The target is a cupin type-2 domain-containing protein from an unclassified Bradyrhizobium, and the sequence shown may be just one domain of it.

Target sequence: MKVIIAAALASLFVTTASAQDSPFRKELKRGDLTGTNMEIVTSISEIKPGETSTLHIHHGDESYYFLEGGLIELPDGKQVPISTGAVGMNVRDVPHGAYKVVGDKAVKLLTVHIVDKGKPLYDKPPPK

The starting binder is a helical minibinder of 94 residues: SETLDEALERFLREKEELKALERRLLERVTREEDREEARELARLAIALDRTVEIYDETFTGEAARREPEDLKNQVEVANSILEMWKDYVERKLQ

A model of the two together, with the target as the first chain:
């Protein structure tokens, strides 16, 4: 807990240089994908009731597992329960992640990103 | 609220619309003189095709049929993602 708090503060301190990262993500491990110019990033994200995940892309694929499900509100206002244990993938360059957590429980997910080295983990969809 | 059958019917429509957009993306790749833009359009077409494939496999797998409420919820999230993608791709094309 103390190390996590210190790492979160350090991440906030550094976020001015990487403004496209998620405020909900706690990075657990990062390493080179052997034999490539890519890296593997393992994280846990926790999104509390009332908080909104914004639309973004990654420069590589993402796999995710919901450690704690909850109720989310999609951009069209539809509310959808997400089960604990739900899994899925987001493909490179595909905009995703726009939802608000509603109800009285945080949503918590484990993510694994396999992405290009040297690019920000979170990026904005290209402008039109 | 939407039923599972209604959500799946909507997914099938979204999928067909996105396949049409993918064809338009690939056609534009062949005409695009900016090489970096052509690569970006091609990557987007591949990403779109792969994501639809992942959803197809997810929604027709045996695990999906064991838990119909979980399936409905997953289909609704997928439909929202595909709708946002449709908007993005349409703007990218014009």
């Amino acid at each position: 807990m103390k190390v996590i708090i210190a790492a979160a503060l350090a991440s906030l301190f550094v976020t001015t240089a990487s403004a496209q990262d998620s405020p909900f993500r706690k990075e657990l491990k990062r390493g080179d994908l052997t034999g490539t110019n890519m890296e593997i990033v393992t994280s846990i994200s926790e999104i509390k009731p009332g908080e909104t995940s914004t639309l973004h892309i990654h420069h590589g694929d993402e796999s995710y597992y919901f450690l704690e499900g909850g109720l989310i509100e999609l951009p069209d206002g539809k509310q959808v329960p997400i089960s604990t244990g739900a899994v899925g993938m987001n493909v490179r360059d595909v905009p995703h992640g726009a939802y608000k957590v509603v109800g009285d429980k945080a949503v918590k997910l484990l993510t694994v990103h396999i992405v290009d080295k040297g690019k920000p983990l979170y990026d904005k969809p290209p402008p039109k | 609220s939407e039923t599972l059958d209604e959500a799946l019917e909507r997914f099938l429509r979204e999928k067909e619309e996105l396949k049409a957009l993918e064809r338009r993306l690939l056609e534009r790749v062949t005409r695009e003189e900016d090489r970096e833009e052509a690569r970006e359009l091609a990557r987007l077409a591949i990403a779109l095709d792969r994501t639809v494939e992942i959803y197809d496999e997810t929604f027709t797998g045996e695990a999906a049929r064991r838990e119909p409420e979980d399936l409905k919820n997953q289909v609704e999230v997928a439909n929202s993602i595909l709708e946002m993608w449709k908007d993005y791709v349409e703007r990218k094309l014009q």

The target's site combines strand residues, including Lys78, Val80, Pro81 and Met89, with loops that include Val91 to His96 and the tail from Pro125 to Lys128. Every structure and binding outcome here comes from prediction, and none has been measured.

## Design 1

What do E27V in helix 1 and R50N in helix 2 do to the starting binder?

The pair is predicted to weaken binding. Both mutations remove a charge, but neither binder can be placed reliably on the target, so no contact explains this uncertain result. The starting design remains the current lead.

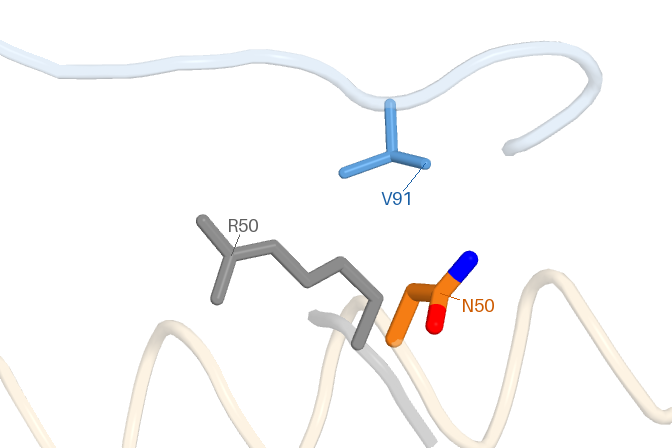
R50N near target Val91, with the old side chain gray, the new one orange and target residues blue, as in all close-ups. Each close-up shows one of several predicted models, with close polar atoms joined by dashes; the text goes by what most predictions agree on, which may be fewer bonds.

## Design 2

How does A47L, a larger hydrophobic side chain in helix 2, compare?

Predicted binding is about the same. The binder's placement is unresolved with either residue, so this says little about the position, and the mutation is dropped.

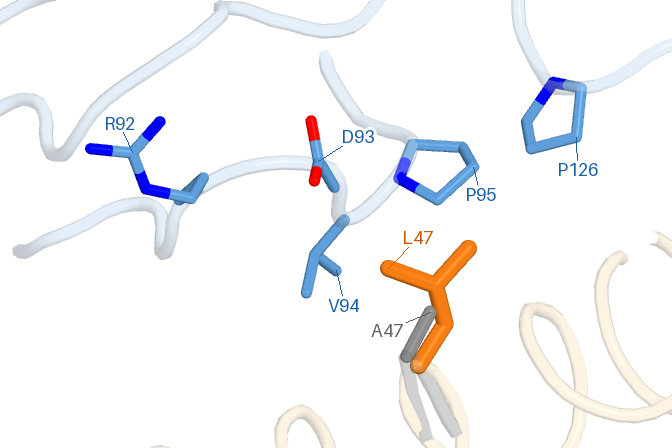
A47L beside target Arg92 to Pro95 and Pro126, with the two designs superimposed.

## Design 3

What follows from W85F and K92A, both in helix 4?

Together they are predicted to strengthen binding greatly. The binder now takes a definite position, with its Phe85 against target Val94 and Pro95 and its Ala92 against target Lys128. A smaller ring may fit that hydrophobic loop better, and removing a lysine may relieve charge repulsion, but the effects cannot be separated. This becomes the current lead.

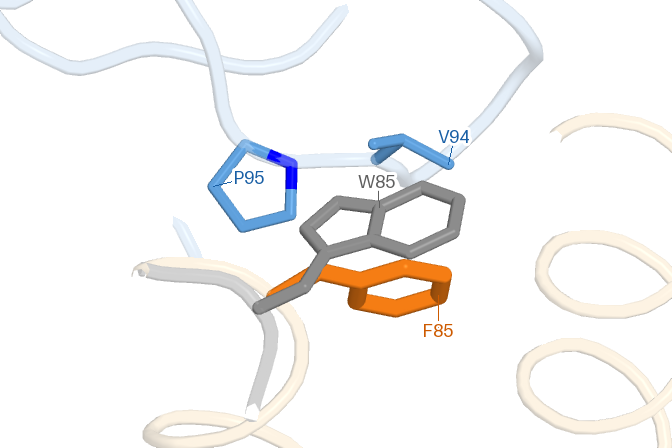
W85F with target Val94 and Pro95.

## Design 4

How does the current lead respond to I54Y in helix 2 and N73H in helix 4?

Affinity is expected to fall sharply. Binder Ile54 had rested on target Met89, while binder Asn73 lay against target Val80 and Pro81 and hydrogen-bonded to the Pro81 backbone. With bulkier rings at both positions, no reliable binding arrangement emerges. Either could be responsible, and neither is kept.

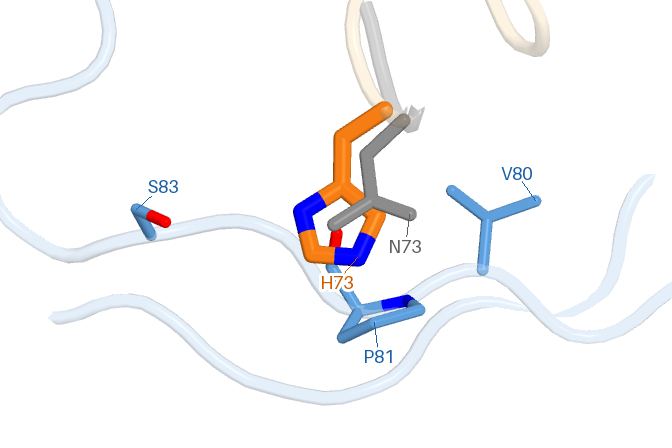
N73H near target Val80, Pro81 and Ser83, with the two designs superimposed.

## Design 5

What is the effect of adding a hydroxyl group through F85Y?

It is predicted to weaken binding severely. Binder Phe85 had nestled against target Val94 and Pro95, whereas the tyrosine version finds no dependable placement. This nonpolar spot probably has little room for a hydroxyl and no partner for it. Phe85 stays.

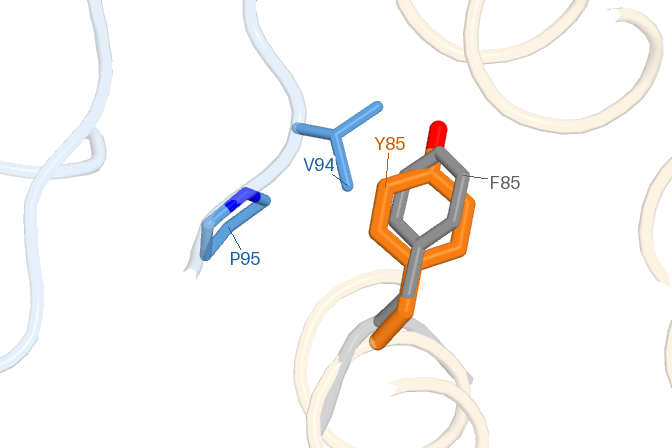
F85Y with target Val94 and Pro95.

## Design 6

What happens when R50N in helix 2 is paired with I81L in helix 4?

A large loss of affinity is expected. Binder Arg50 had formed a salt bridge with target Asp61 and leaned on target Val91, while binder Ile81 only grazed target Asn90 and Val94 to His96. The new complex is unresolved. Losing the salt bridge is a plausible cause, though leucine's different shape may contribute. Both mutations are discarded.

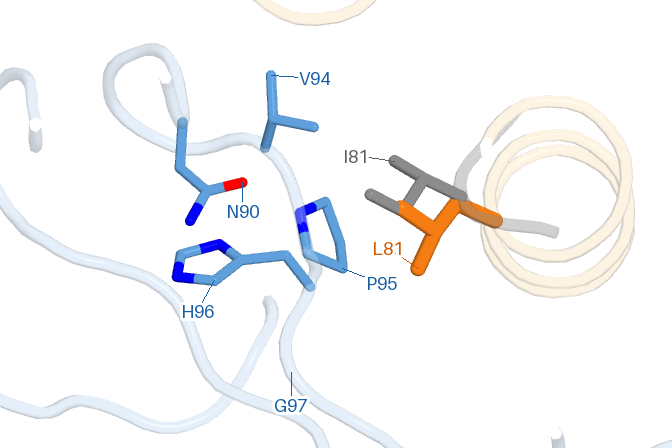
I81L near target Asn90 and Val94 to Gly97.

## Design 7

Does R43Y in helix 2 make a difference?

The mutation leaves predicted binding essentially unchanged. Binder Arg43 loses its salt bridge with target Asp93, and the tyrosine finds no lasting partner, while binder Ile81 settles against target His96. The bridge may be worth little, or the new packing may offset it. The current lead stands.

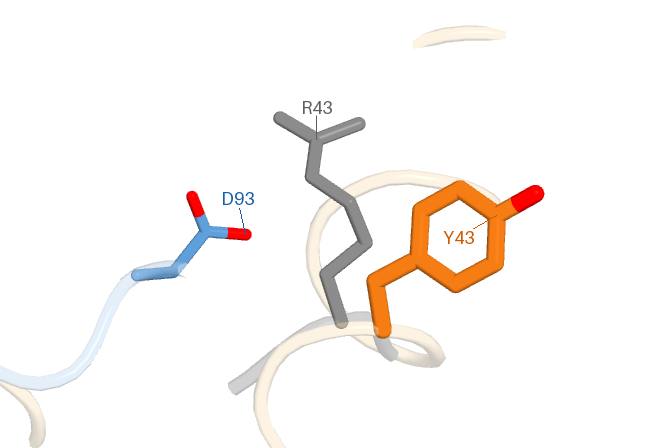
R43Y with target Asp93.

## Design 8

How does the binder fare with E76S in helix 4?

This mutation is expected to reduce affinity drastically. Binder Glu76 had lain along target Lys78 and Val80, and with serine the docking becomes uncertain. Serine may be too short to cover these strand residues, and it also gives up a negative charge near the lysine and favors helices less. Glu76 is retained.

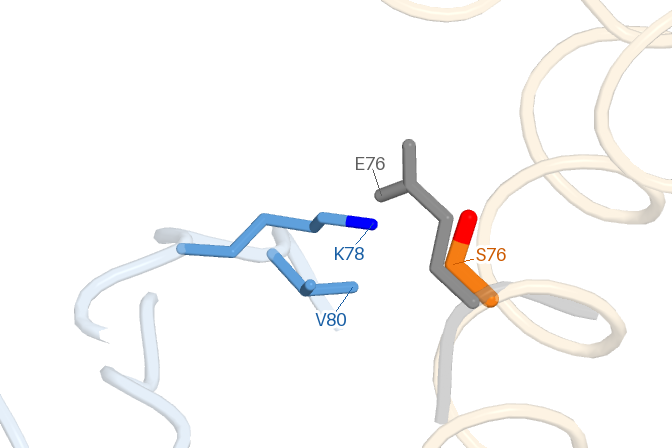
E76S with target Lys78 and Val80.

## Design 9

What comes of R66K in helix 3 together with I81Q in helix 4?

The combination is predicted to strengthen binding. Binder residue 66 has no persistent target contact in either form. Binder Gln81 brushes target Asn90, Pro95 and His96 much as isoleucine did, though no longer Val94, and binder Val77 gains packing against target Val80. A small adjustment of helix 4 may help, but the mutated residues' contacts do not explain the gain. Both mutations enter the current lead.

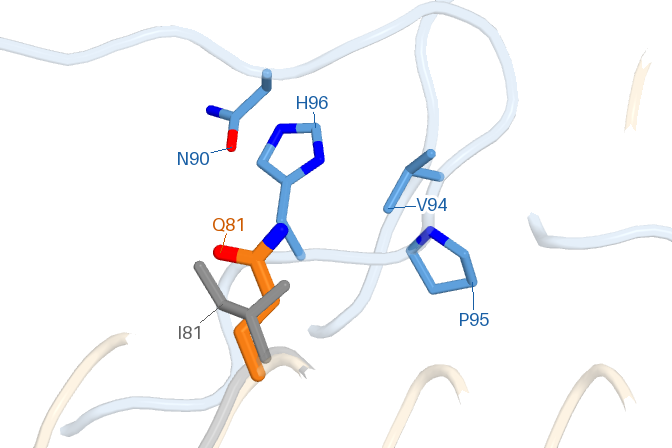
I81Q near target Asn90, Val94, Pro95 and His96.

## Design 10

Where do E37L in helix 2 and A92S in helix 4 leave the binder?

Expected affinity holds about steady. The salt bridge from binder Glu37 to target Lys128 disappears, with leucine making no regular contact, and binder Ser92 touches that lysine more lightly than alanine did. Neither original contact appears essential. The pair is not adopted.

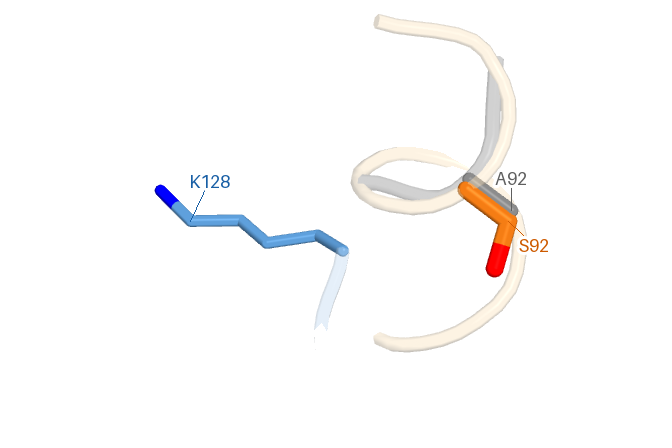
A92S with target Lys128.

## Design 11

What do L44F and T58S, both in helix 2, bring about?

They are expected to enhance affinity. Binder Leu44 had no stable contact, but Phe44 reaches target Pro95, and binder residue 58 stays uninvolved. Pro95 also gains packing from binder Met84 and a backbone hydrogen bond from binder Gln81. Meanwhile, binder Glu2 loses its salt bridge to target Lys78, and binder Ser80 and Met84 leave target Leu74 and Ala98, respectively.

Aromatic rings pair well with proline, so Phe44 is the likelier contributor, although it is not tested alone. This is the new current lead.

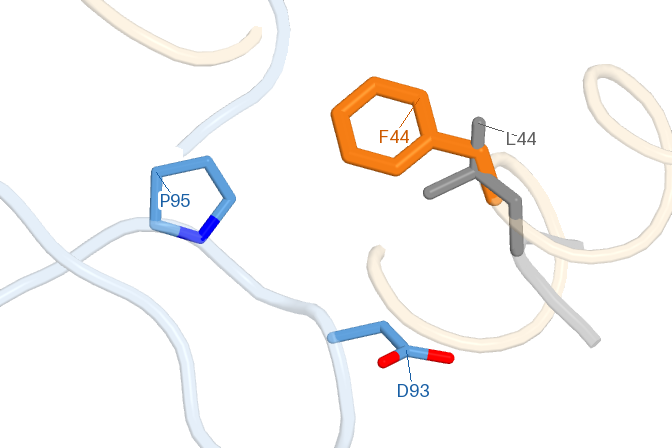
L44F near target Asp93 and Pro95.

## Design 12

What if F44L and A47L are made together in helix 2?

Binding is predicted to weaken. Binder residue 44 lets go of target Pro95, as do binder Gln81's hydrogen bond and Met84's packing. Binder Ala47 had skimmed target Val91, Arg92 and Val94, and Leu47 presses on Val94. Salt bridges return from binder Glu2 and Arg43 to target Lys78 and Asp93, respectively, though Arg43 also nears the like-charged target Arg92. These bridges seem a poor exchange for the hold on Pro95, and the design is set aside.

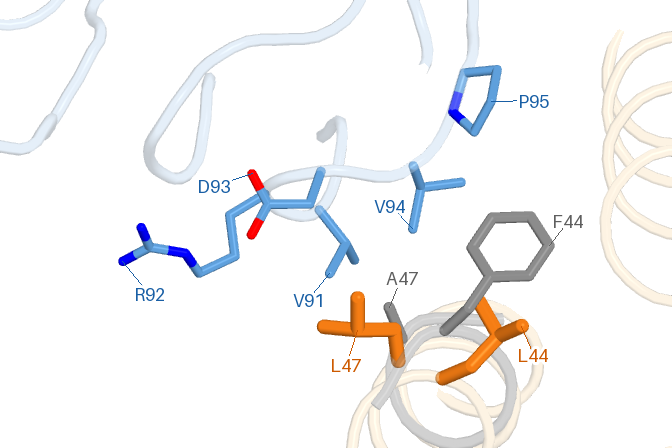
A47L and F44L near target Val91 to Pro95.

## Design 13

How do I46N and A47L in helix 2 affect the current lead?

They are predicted to weaken binding substantially. Binder residue 46 makes no consistent contact before or after, while Leu47 now meets target Asp93. Binder Gln81 and Met84 lose their interactions with target Pro95, and binder Tyr88 leaves target Lys128. Contacts gained with target Leu74, Lys78 and Val91 do not compensate. Leucine may push the loop away, or asparagine may unsettle the helix. Neither is carried forward.

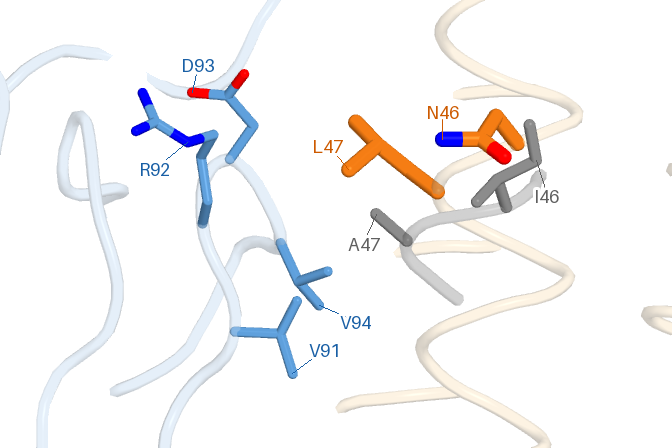
A47L and I46N near target Val91 to Val94.

## Design 14

What results from E76R and Y88L in helix 4?

The pair is expected to reduce affinity greatly. Binder Tyr88 had spanned target Pro95, Pro126 and Lys128 and hydrogen-bonded to the Pro126 backbone, whereas leucine keeps only Pro95. Binder Glu76 had lightly touched target Leu74, Lys78 and Val80. Arg76 rests on Val80, and binder Val77 picks up target Leu74. Both the lost grip on the tail and a positive charge near Lys78 could hurt. The current lead is unchanged.

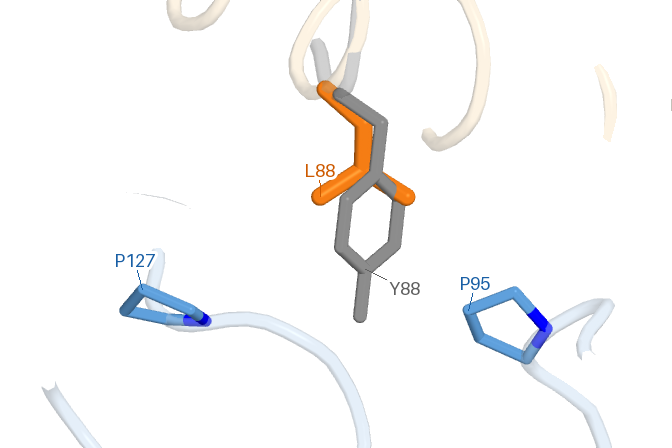
Y88L near target Pro95 and Pro127, with the two designs superimposed.

## Design 15

What about D49K in helix 2 combined with Y88N in helix 4?

These mutations are predicted to weaken binding. Binder residue 49 stays out of steady contact. Binder Asn88 preserves the Pro95 contact and Pro126 backbone hydrogen bond on the target, but lacks tyrosine's packing against Pro126 and Lys128. Binder Gln81 and Met84 release target Pro95, and binder Arg91 leaves target Lys128, despite gains at target Leu74, Lys78 and Pro126. The ring's broad surface seems to matter beyond the hydrogen bond. Neither mutation is kept.

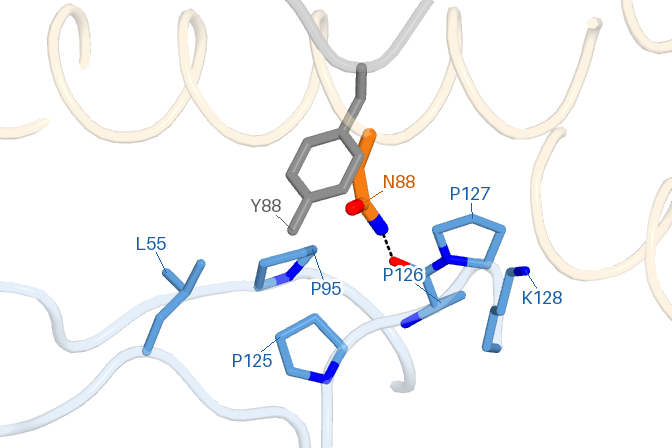
Y88N near target Leu55, Pro95 and Pro125 to Lys128.

## Design 16

How does the binder take F44I in helix 2 and F85L in helix 4?

Lower affinity is expected. Binder Ile44 loses phenylalanine's contact with target Pro95, while binder Leu85 still meets target Val94. Binder Tyr88 loses its hydrogen bond to target Pro126, although binder Glu2 and Gln81 gain contacts with target Lys78 and His96, respectively. Aliphatic side chains may fill this region less well, but the cost cannot be assigned to one. Both phenylalanines stay.

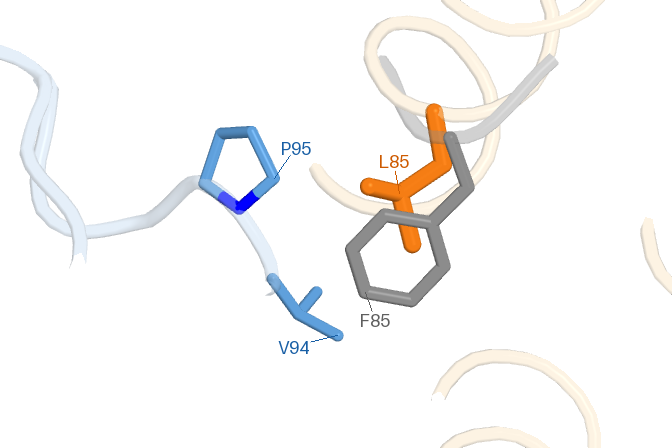
F85L near target Val94 and Pro95, with the two designs superimposed.

## Design 17

What does R91Y in helix 4 do?

It is predicted to strengthen binding. Binder Arg91 had touched only target Lys128. Tyr91 covers both Pro127 and Lys128, and binder Tyr88 now reaches Pro127 too. The ring probably suits the proline-rich tail, and it removes a positive charge beside the lysine. This design becomes the current lead.

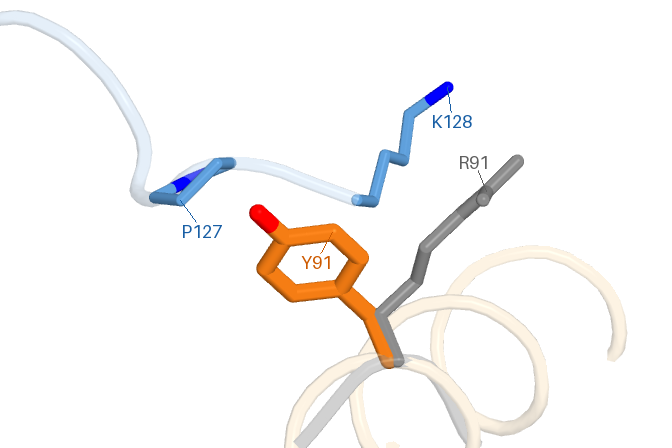
R91Y with target Pro127 and Lys128, with the two designs superimposed.

## Design 18

What is the consequence of A47V in helix 2?

It is expected to reduce affinity steeply. Binder Ala47 had sat just within reach of target Val91, Arg92 and Val94, and with valine no convincing complex forms. Together with the leucine designs, this suggests there is little room here once the binder is seated, though valine is also a poorer helix former. Ala47 stays.

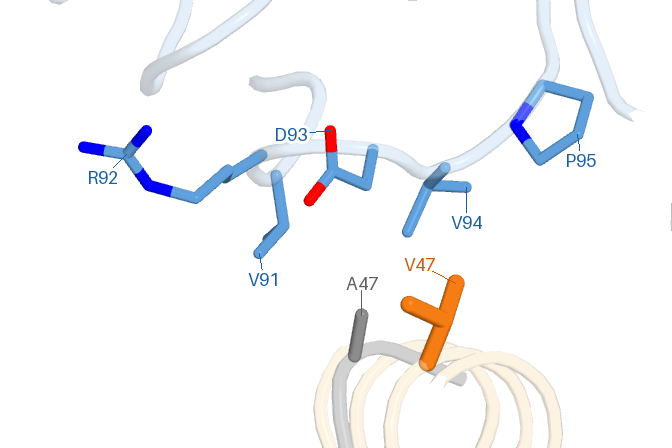
A47V near target Val91 to Pro95.

## What the target wants

Design 17 is the best overall, with a confidently modelled interface and far stronger predicted binding than the start. It carries L44F, T58S, R66K, I81Q, W85F, R91Y and K92A.

Final sequence: SETLDEALERFLREKEELKALERRLLERVTREEDREEARELARFAIALDRTVEIYDESFTGEAARKEPEDLKNQVEVANSQLEMFKDYVEYALQ

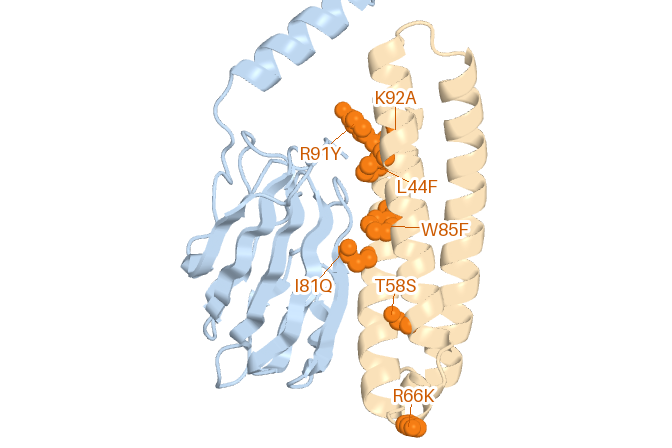
The final complex, with the target pale blue, the binder pale orange and side chains that differ from the start as orange spheres.

The predictions favor a binder whose helices 2 and 4 surround target Val94 and Pro95. Binder Phe44, Leu48, Met84 and Phe85 supply hydrophobic surface there, and Gln81 hydrogen-bonds to the Pro95 backbone. The target's proline-rich tail suits aromatic rings, with binder Tyr88 bridging from Pro95 to the tail and bonding to the Pro126 backbone, and Tyr91 covering Pro127 and Lys128.

Along the rest of the site, the models favor keeping binder Arg50 against target Val91, Ile54 against Met89 and Val77 against Val80. Binder Asn73 and Asp70 add hydrogen bonds to the target's Pro81 backbone and Ser83, respectively, and glutamate is preferred at binder position 76.

The predictions argue against enlarging binder Ala47, placing tyrosine or probably tryptophan at 85, shortening Glu76 to serine, or giving up the rings at 44 and 88, though the evidence for those rings comes from paired mutations. Salt bridges from binder Glu2, Glu37 and Arg43 appear dispensable and are no substitute for close packing around the target's prolines.